Mutating a nanobody against the copper resistance protein CopC

The target is CopC from Sphingomonadaceae, possibly a single domain of it: MGKVTTIKLQFSEKLIAATVRADLVMTGMPGMTDHPPMKIAIGSALGKDGKSMTLIPKRALAPGTYRVTWSAAGADTHRKGSDFAFTVK

The starting nanobody, numbered sequentially along its chain, is: QVQLQESGGGLVQAGGSLRLSCAASGTTDSIGLMGWYRQAPGKEREFVATISYNGDTIYADSVKGRFTISRDNAKNTVYLQMNSLKPEDTAVYYCAVIDENNLYILSDWDYWGQGTQVTVSS

Predicted complex (target, then binder):
Amino acid sequence: MGKVTTIKLQFSEKLIAATVRADLVMTGMPGMTDHPPMKIAIGSALGKDGKSMTLIPKRALAPGTYRVTWSAAGADTHRKGSDFAFTVK
Amino acid sequence: QVQLQESGGGLVQAGGSLRLSCAASGTTDSIGLMGWYRQAPGKEREFVATISYNGDTIYADSVKGRFTISRDNAKNTVYLQMNSLKPEDTAVYYCAVIDENNLYILSDWDYWGQGTQVTVSS
């Protein structure tokens, strides 16, 4: 597994770029299970067709556990959002 | 399938300017995000800037206001205009692209250039 320098999300509809919000936090590291989440600076960009969103961490992701939270409006102007977790080893 | 070649690096005095270019060749129809990273001796490679196909930009805080990323979609070329250069900007600069056909959620950038040296003397 290579380095994780991008986080890409795929959607069934176009998103409105101005409405995109995304947040990345580190929720744990090896040997530490009870510290508060640490916010990771990111940027976000939509893909060419507007149906993907790529999050770019501004620093390399250290080994640990992470949570992404995102929201955006779609073509129907209703906001959508979700969250998910992943591990960097 | 995509090859990236950086150019425009060199030696410049502090306060000066340089313009980097990176041309993509090969199978370029699906190139999405393009960006720049840099690596100074003894340090990890760090994010500098990205630009989406549609022109949306993201900058590292350390370069915001001094560097400008741009792209020419017809030429599949990304540029980095670097103004007000400081010795801390000395690094090998790498361009990178994401192929929009790639479906992996957690990944590295799909293609990287070979790097161009920028040296800023005090």

All structures and binding changes described here are computed predictions, and none has been observed in an experiment.

1. Does Ser52Arg make the starting design, the initial template, a better binder? Ser52, in the binder's CDR2, only grazes the target's Ala45 and Leu46. Result: No, it is predicted to be a far worse one. The variant has no reliable docked position. A long, charged side chain probably fits poorly where a small one lies against this target strand.

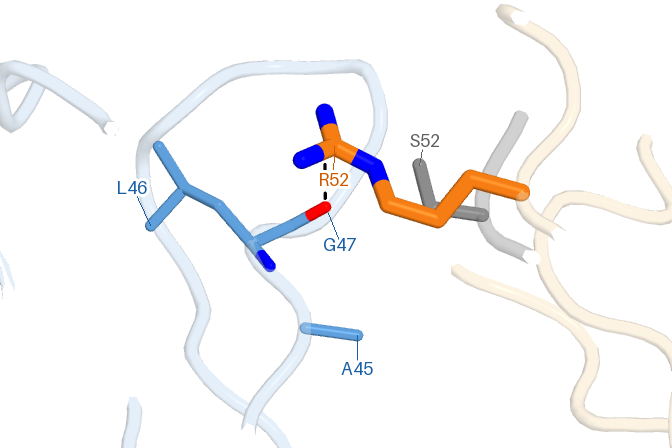
Ser52Arg near Ala45, Leu46 and Gly47, with the old side chain in gray, the new one in orange and the target's residues in blue. The close-ups each come from a single predicted structure, whose polar contacts are dashed; the text counts only contacts that most of the models share.

2. Does Ile58Val help, hurt or make no difference? Ile58, also in CDR2, rests on the target's Gly43 and Ser44. Result: It hurts predicted binding. The placement of the nanobody becomes uncertain. Valine keeps isoleucine's branching but is a carbon shorter, so it may not reach far enough to cover these small target residues.

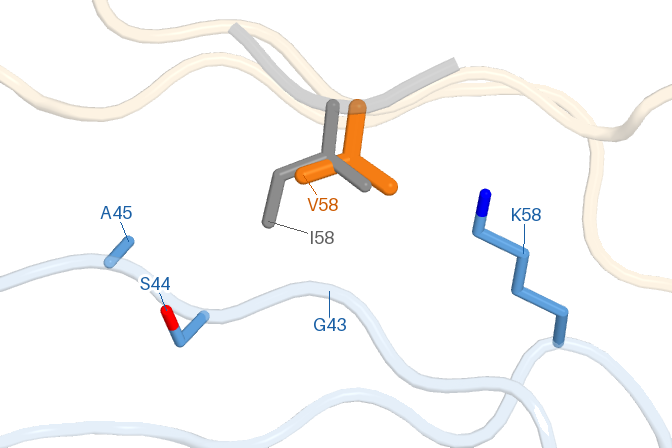
Ile58Val beside the target's Gly43, Ser44, Ala45 and Lys58.

3. Is binding better after Tyr53Arg, or not? The binder's Tyr53, in CDR2, lies against Lys48 in a target loop. Result: Not better; it is predicted to be much worse. No dependable complex emerges. The mutation puts a positive charge next to a lysine, and repulsion is the likely cost.

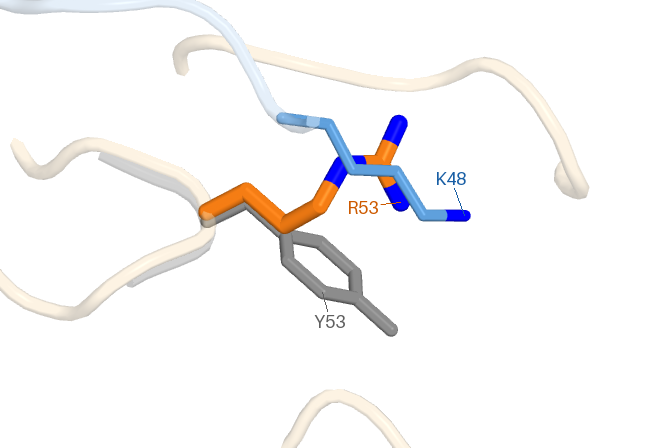
Tyr53Arg, overlaid on the template's pose, near the target's Lys48.

4. Does Ile58Met make this a better binder? The template's isoleucine covers the target's Gly43 and Ser44. Result: No, the prediction is a worse one. Again the docking is unsettled. Methionine is hydrophobic and long enough, but it is flexible and unbranched. Taken with valine, this suggests that the site is sensitive to shape as well as greasiness.

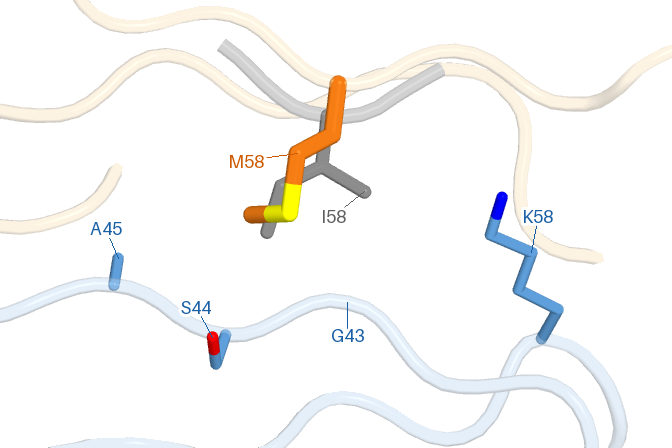
Ile58Met beside the target's Gly43, Ser44, Ala45 and Lys58.

5. How does Ser107Tyr + Asp108Glu rate: helpful, harmful or neutral? In CDR3, Ser107 makes backbone hydrogen bonds with the target's Thr5 and Thr6. Asp108 pairs its backbone with that of the target's Lys3 and hydrogen-bonds to Thr5. Result: Neutral, with predicted binding about the same. Tyr107 keeps the pairing with Thr5 and settles on the target's Val4 and Phe86, but the bonds to Thr6 go, and Glu108 makes only glancing contact. The binder's Tyr37 gains a hydrogen bond to the Thr5 backbone, and its Thr50 closes on the target's Ile56. Meanwhile its Leu33, Ile105 and Leu106 let go of the target's Ala45, Lys8 and Ile7, respectively. Gains and losses appear to cancel, and the template stays.

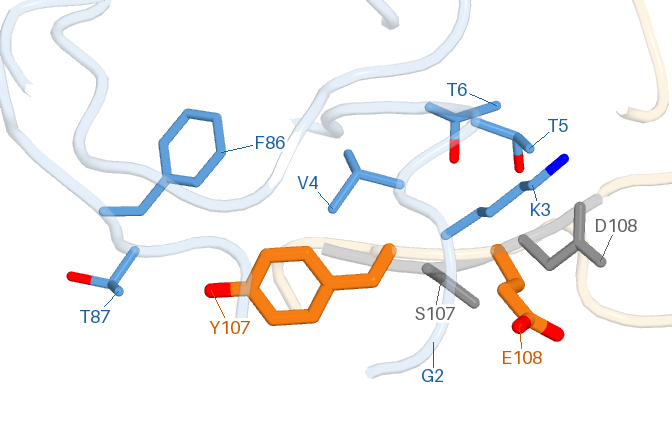
Ser107Tyr + Asp108Glu along the target's Lys3, Val4, Thr5, Thr6 and Phe86.

6. Is binding better after Ile58Leu + Leu103Val? The binder's Ile58 sits on the target's Gly43 and Ser44, while Leu103 in CDR3 just brushes the target's Gln10. Result: No, it is computed to be far worse. The pair yields no trustworthy bound structure. Moving the branch point at position 58 may spoil the fit, in keeping with valine and methionine there, but the shorter residue at 103 could share the blame.

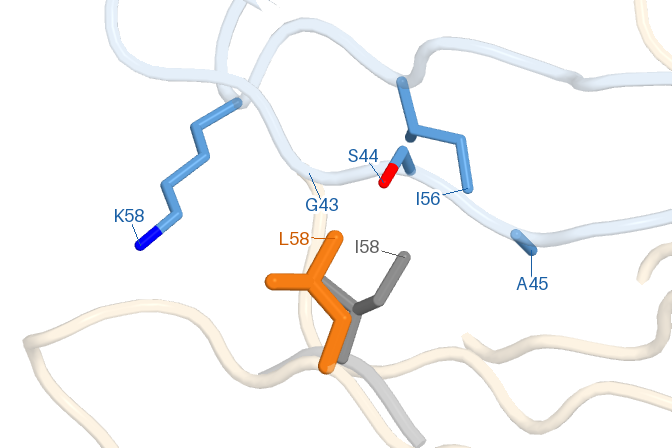
Ile58Leu, one mutation of the pair, near the target's Gly43, Ser44, Ile56 and Lys58.

7. Does Asp108His improve the binder? Asp108 in CDR3 hydrogen-bonds to the target's Thr5 and to the backbone of Lys3. Result: No, modelled binding is worse. The nanobody cannot be placed with confidence. A bulkier, mostly uncharged ring may fail to reproduce aspartate's hydrogen bond, and it gives up a negative charge near a target lysine.

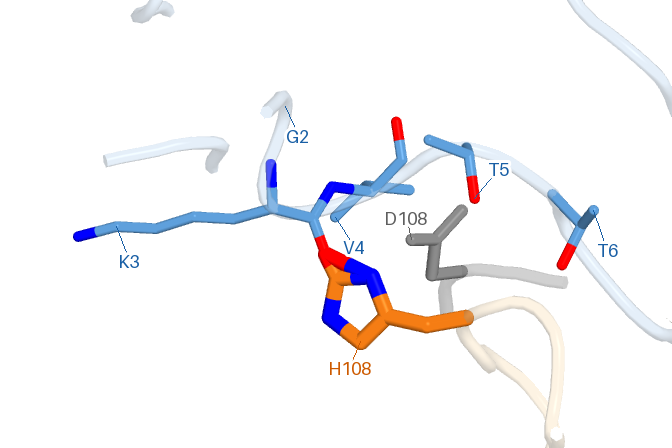
Asp108His near the target's Lys3, Val4, Thr5 and Thr6.

8. Does Tyr53Trp + Ser107Val help, hurt or change nothing? The binder's Tyr53 leans on the target's Lys48, and its Ser107 pairs backbone to backbone with the target's Thr5 and Thr6. Result: It is predicted to hurt. No clear binding arrangement is found. Tryptophan may be too broad for its spot, or valine's branch may crowd the paired backbones; the two effects cannot be separated.

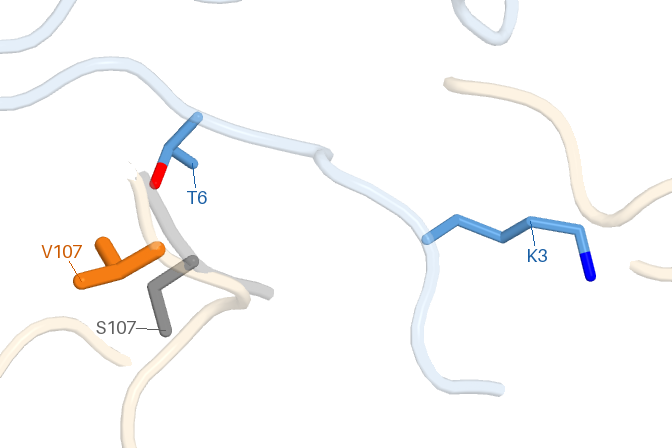
Ser107Val, one mutation of the pair, near the target's Lys3 and Thr6.

9. Is binding better after Thr50Lys, or not? Thr50 in CDR2 makes only faint contact with the target's Ile56. Result: Not better; predicted binding falls sharply. The variant has no well-defined pose. The binder's Leu33, Phe47 and Trp109 all gather on Ile56, so lysine probably pushes a charge into a hydrophobic cluster.

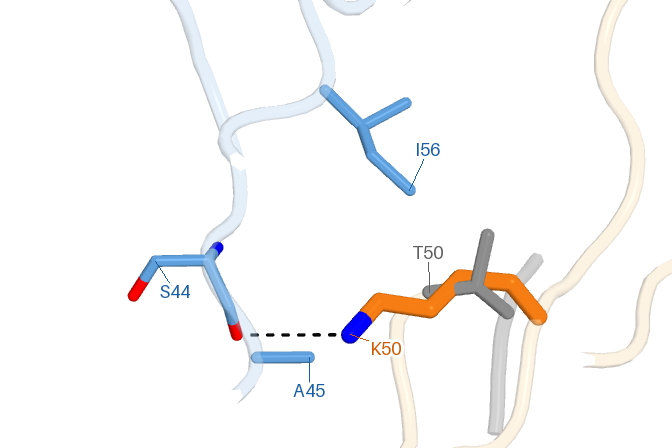
Thr50Lys facing the target's Ser44, Ala45 and Ile56.

10. Does Ser107Arg make a better binder? Ser107 holds CDR3 against the target's Thr5 and Thr6 through backbone hydrogen bonds. Result: No, a much worse one in the prediction. Its docking is too uncertain to show contacts. Bulk alone is an unlikely cause, since tyrosine is accommodated here alongside Glu108. A positive charge near the target's Lys3 and Lys8 is more plausible.

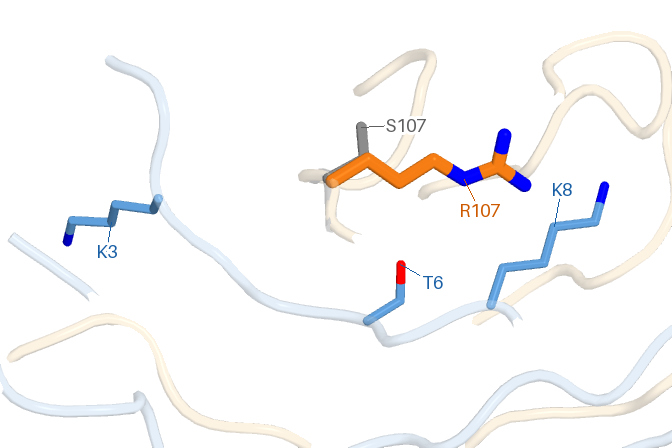
Ser107Arg near the target's Lys3, Thr6 and Lys8.

11. Is Tyr53Pro helpful, harmful or neutral? The tyrosine ring in CDR2 rests against the target's Lys48. Result: Helpful, with a large predicted gain, and this variant becomes the template. Pro53 still touches Lys48, and the neighboring Asn54 gains a hydrogen bond to the backbone of the target's Gly47. The binder's Glu100 slips off Gly47, and its Lys64 comes close to the target's like-charged Lys58. Proline restricts the backbone and may set the loop in a useful shape, though these contacts hardly explain so large a gain.

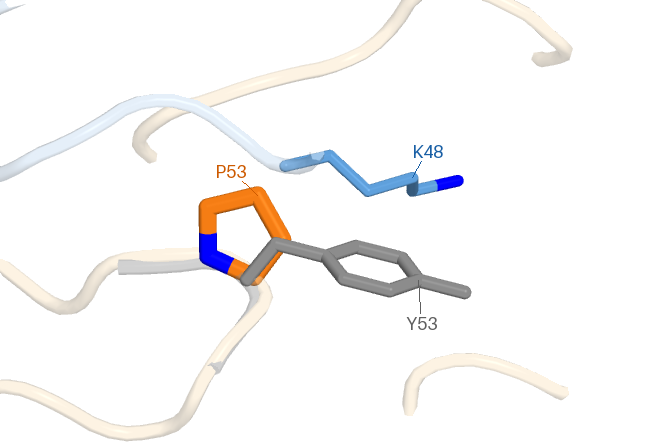
Tyr53Pro next to the target's Lys48.

12. Is binding better after Tyr104Ser? Tyr104 in CDR3 scarcely reaches the target's Lys8. Result: Yes, it is predicted to be better, and Ser104 joins Pro53 in the template. Serine is just as peripheral, although the binder's Lys64 no longer sits close to the target's Lys58. Shedding a large, little-used ring may let CDR3 settle more easily, but no new contact at this position accounts for the improvement.

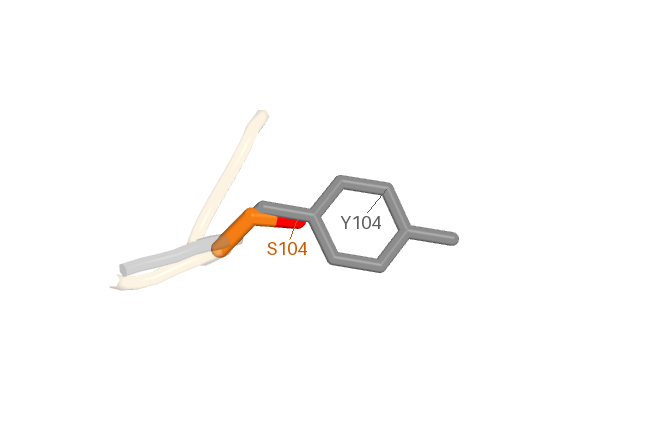
Tyr104Ser, with no target residue near enough to be drawn.

13. Does Leu33Arg make this a better binder? Leu33 in CDR1 lies on the target's Thr54 and Ile56. Result: No, it is expected to be far worse. No credible docked structure remains. As with lysine at position 50, the likely problem is a charged group forced onto the largely nonpolar strand surface around Ile56.

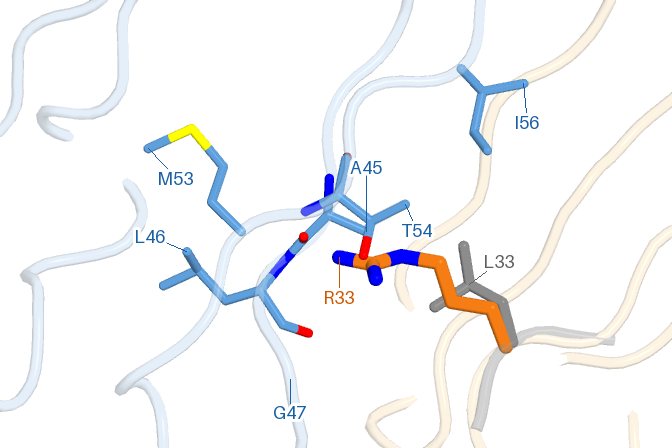
Leu33Arg, overlaid on the template's pose, near the target's Ala45, Thr54 and Ile56.

14. Does Ser52Asp + Ile58Leu help, hurt or leave binding alone? In CDR2, Ser52 skims the target's Ala45 and Leu46, and Ile58 now covers Ile56 as well as Gly43 and Ser44. Result: It hurts predicted binding badly. Asp52 adds no firm contact, and Leu58 retains only Gly43. The target's Lys58 loses a hydrogen bond with the backbone of the binder's Tyr59 and a salt bridge with its Asp61, and the binder's Ile105 leaves the target's Phe84. New contacts from the binder's Ile31, Ile98 and Glu100 do not make up for this. Leucine's shape may loosen this side of the interface, though the charge at 52 may also contribute.

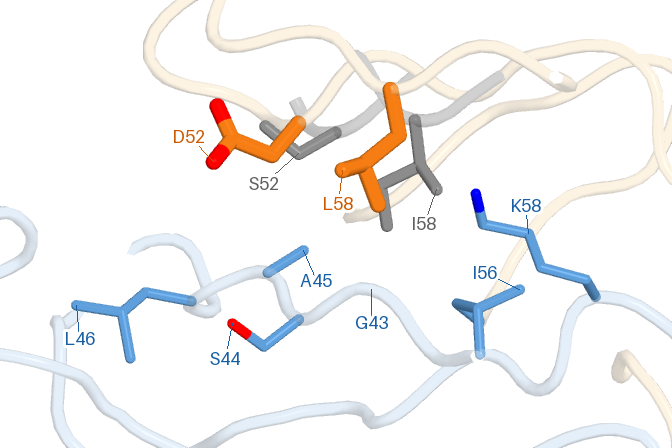
Ser52Asp + Ile58Leu along the target's Gly43, Ser44, Ala45, Leu46 and Ile56.

15. Is binding better after Ser104Asn, or not? The template's Ser104 has only a marginal contact with the target's Lys8. Result: Not better; the prediction is essentially unchanged, and serine stays. Asparagine barely reaches Lys8 either. This position seems to face mostly solvent, where either small polar residue serves.

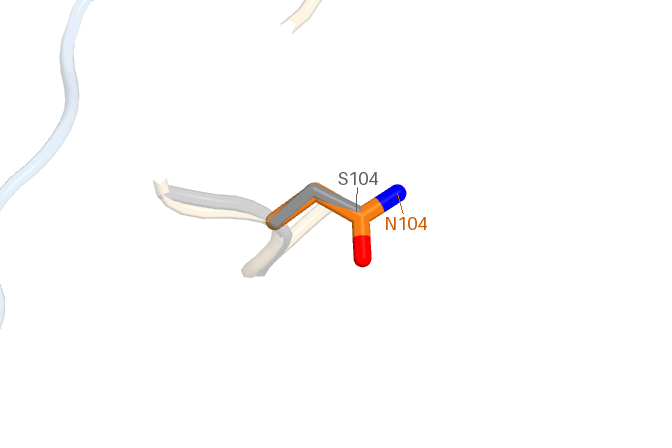
Ser104Asn, with no target residue within drawing range.

16. Does Asp99Leu give a better binder? In the template, Asp99 of CDR3 has a backbone hydrogen bond with the target's Lys8. Result: No, modelled binding is far worse. The complex no longer takes a dependable form. Leucine could in principle keep a backbone bond, so the contact alone does not explain the loss. Aspartate may support the shape of CDR3, or its charge may complement the lysine.

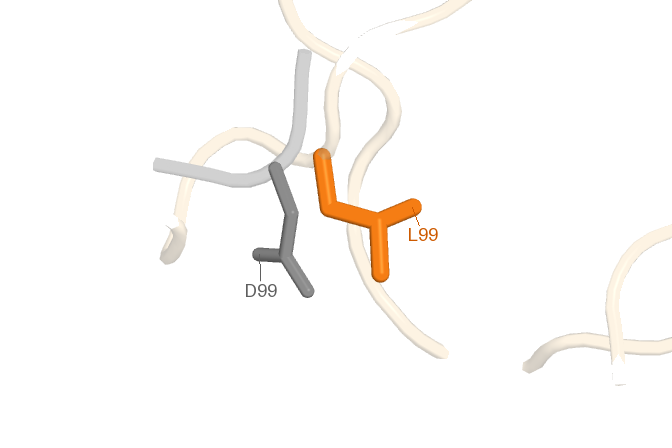
Asp99Leu, with no target residue close enough to appear.

17. How does Leu33Met + Pro53Tyr rate: helpful, harmful or neutral? Leu33 in CDR1 rests on the target's Thr54 and Ile56, while Pro53 in CDR2 has no steady target contact in the current template. Result: Helpful. Predicted binding improves, and the variant, which keeps Ser104, becomes the template. Met33 covers the same target residues as leucine, the restored Tyr53 lies on the target's Lys48, and the binder's Ile98 gains contact with the target's Lys8. Flexible methionine may mold better to the strand while tyrosine supplies packing, but neither can be credited alone. Proline's earlier advantage may depend on the rest of the sequence.

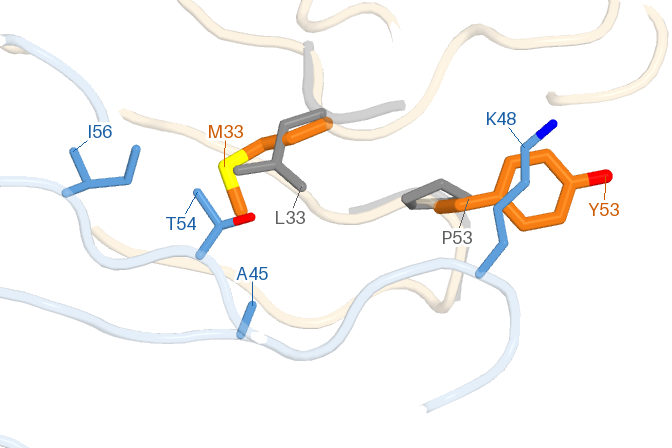
Leu33Met + Pro53Tyr near the target's Ala45, Lys48, Thr54 and Ile56.

18. Is binding better after Ile105Phe + Ser107Glu? In CDR3, Ile105 pairs its backbone with the target's Lys8 and touches Phe84. Ser107 pairs with the target's Thr5 and Thr6 and now also bonds to Thr6 through its side chain. Result: No, it is predicted to be much worse. Phe105 spreads over the target's Ile7, Leu9, Phe84 and Phe86, and the binder's Asp110 gains a salt bridge to Lys8. Both mutated positions keep their backbone pairing, but serine's side-chain bond disappears, as does the backbone hydrogen bond between the binder's Trp109 and Thr5. Either mutation may strain the loop, and broader packing does not compensate.

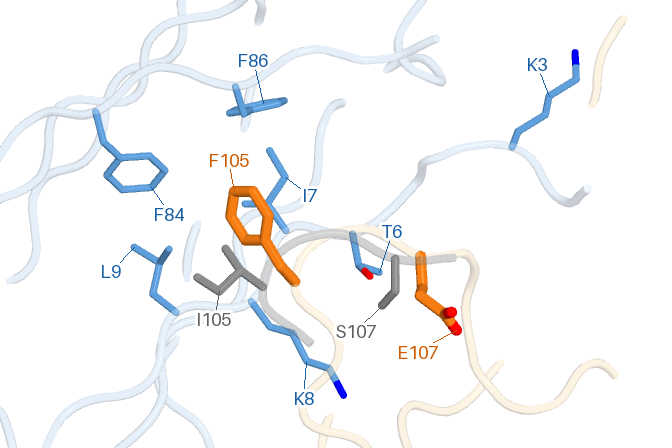
Ile105Phe + Ser107Glu near the target's Thr6, Ile7, Lys8, Leu9, Phe84 and Phe86.

19. Does Leu106Asn make this a better binder? Leu106 in CDR3 nestles among the target's Val4, Ile7 and Phe86. Result: No, the computed outcome is far worse. Asn106 keeps only Phe86, and the neighboring Ser107 loses its side-chain bond to the target's Thr6. The binder's Asp110 again forms a salt bridge with the target's Lys8, to little avail. Asparagine is close to leucine in size, so the likely cost is placing a polar amide in a hydrophobic pocket.

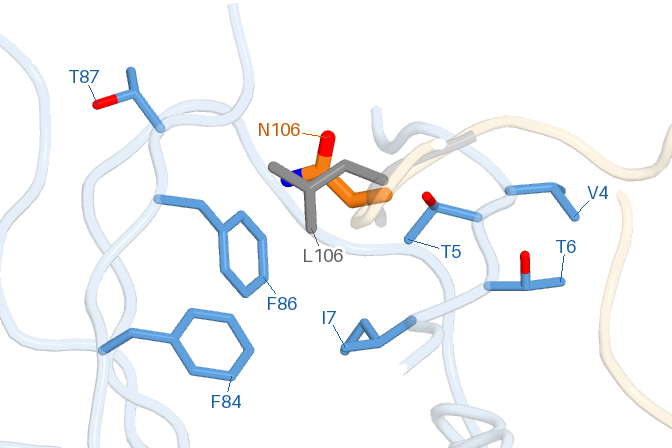
Leu106Asn among the target's Val4, Ile7, Phe84 and Phe86.

The best design overall is variant 17, which differs from the start by Leu33Met + Tyr104Ser, position 53 having returned to tyrosine. It is predicted to bind far better than the starting nanobody, with a confidently modelled interface: QVQLQESGGGLVQAGGSLRLSCAASGTTDSIGMMGWYRQAPGKEREFVATISYNGDTIYADSVKGRFTISRDNAKNTVYLQMNSLKPEDTAVYYCAVIDENNLSILSDWDYWGQGTQVTVSS

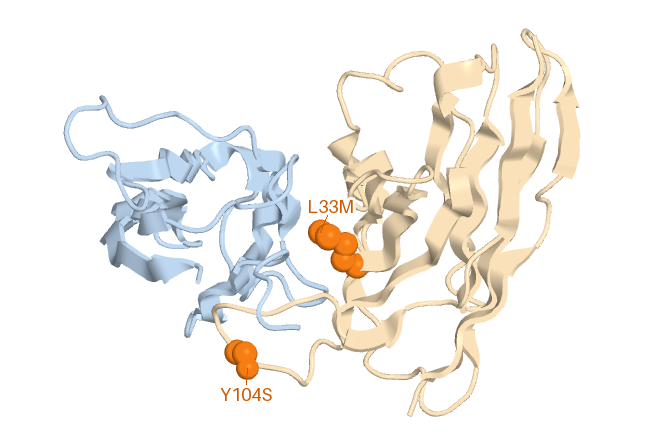
The whole final complex, with the target in pale blue, the binder in pale orange and the side chains that differ from the start as orange spheres.

What does CopC want from a binder? The predictions favor a CDR3 that runs alongside the target from Thr5 to Lys8, held by backbone hydrogen bonds at binder positions 105, 107 and 109. They favor hydrophobic Ile105 and Leu106 facing the target's Phe84 and its Val4, Ile7 and Phe86 pocket, with a small hydroxyl at 107 to bond with Thr6. Aspartate is worth keeping at 99 and 108, while the peripheral position 104 does well with a small polar residue.

On the target's surface around Ile56, the predictions favor nonpolar side chains: Met33, the framework's Phe47, Trp109 and Ile58, which also covers Gly43 and Ser44 and is not bettered by any replacement tried. At the target's Gly47 and Lys48 loop, they favor tyrosine or, depending on context, proline at binder position 53, with Asn54 and Glu100 hydrogen-bonding to the target backbone.

The clearest thing to avoid is added positive charge, since arginine or lysine at binder position 33, 50, 52, 53 or 107 sharply lowers predicted binding. The predictions also disfavor a polar residue at 106, and extra packing or salt bridges that come at the expense of CDR3's hydrogen bonds to Thr5 and Thr6.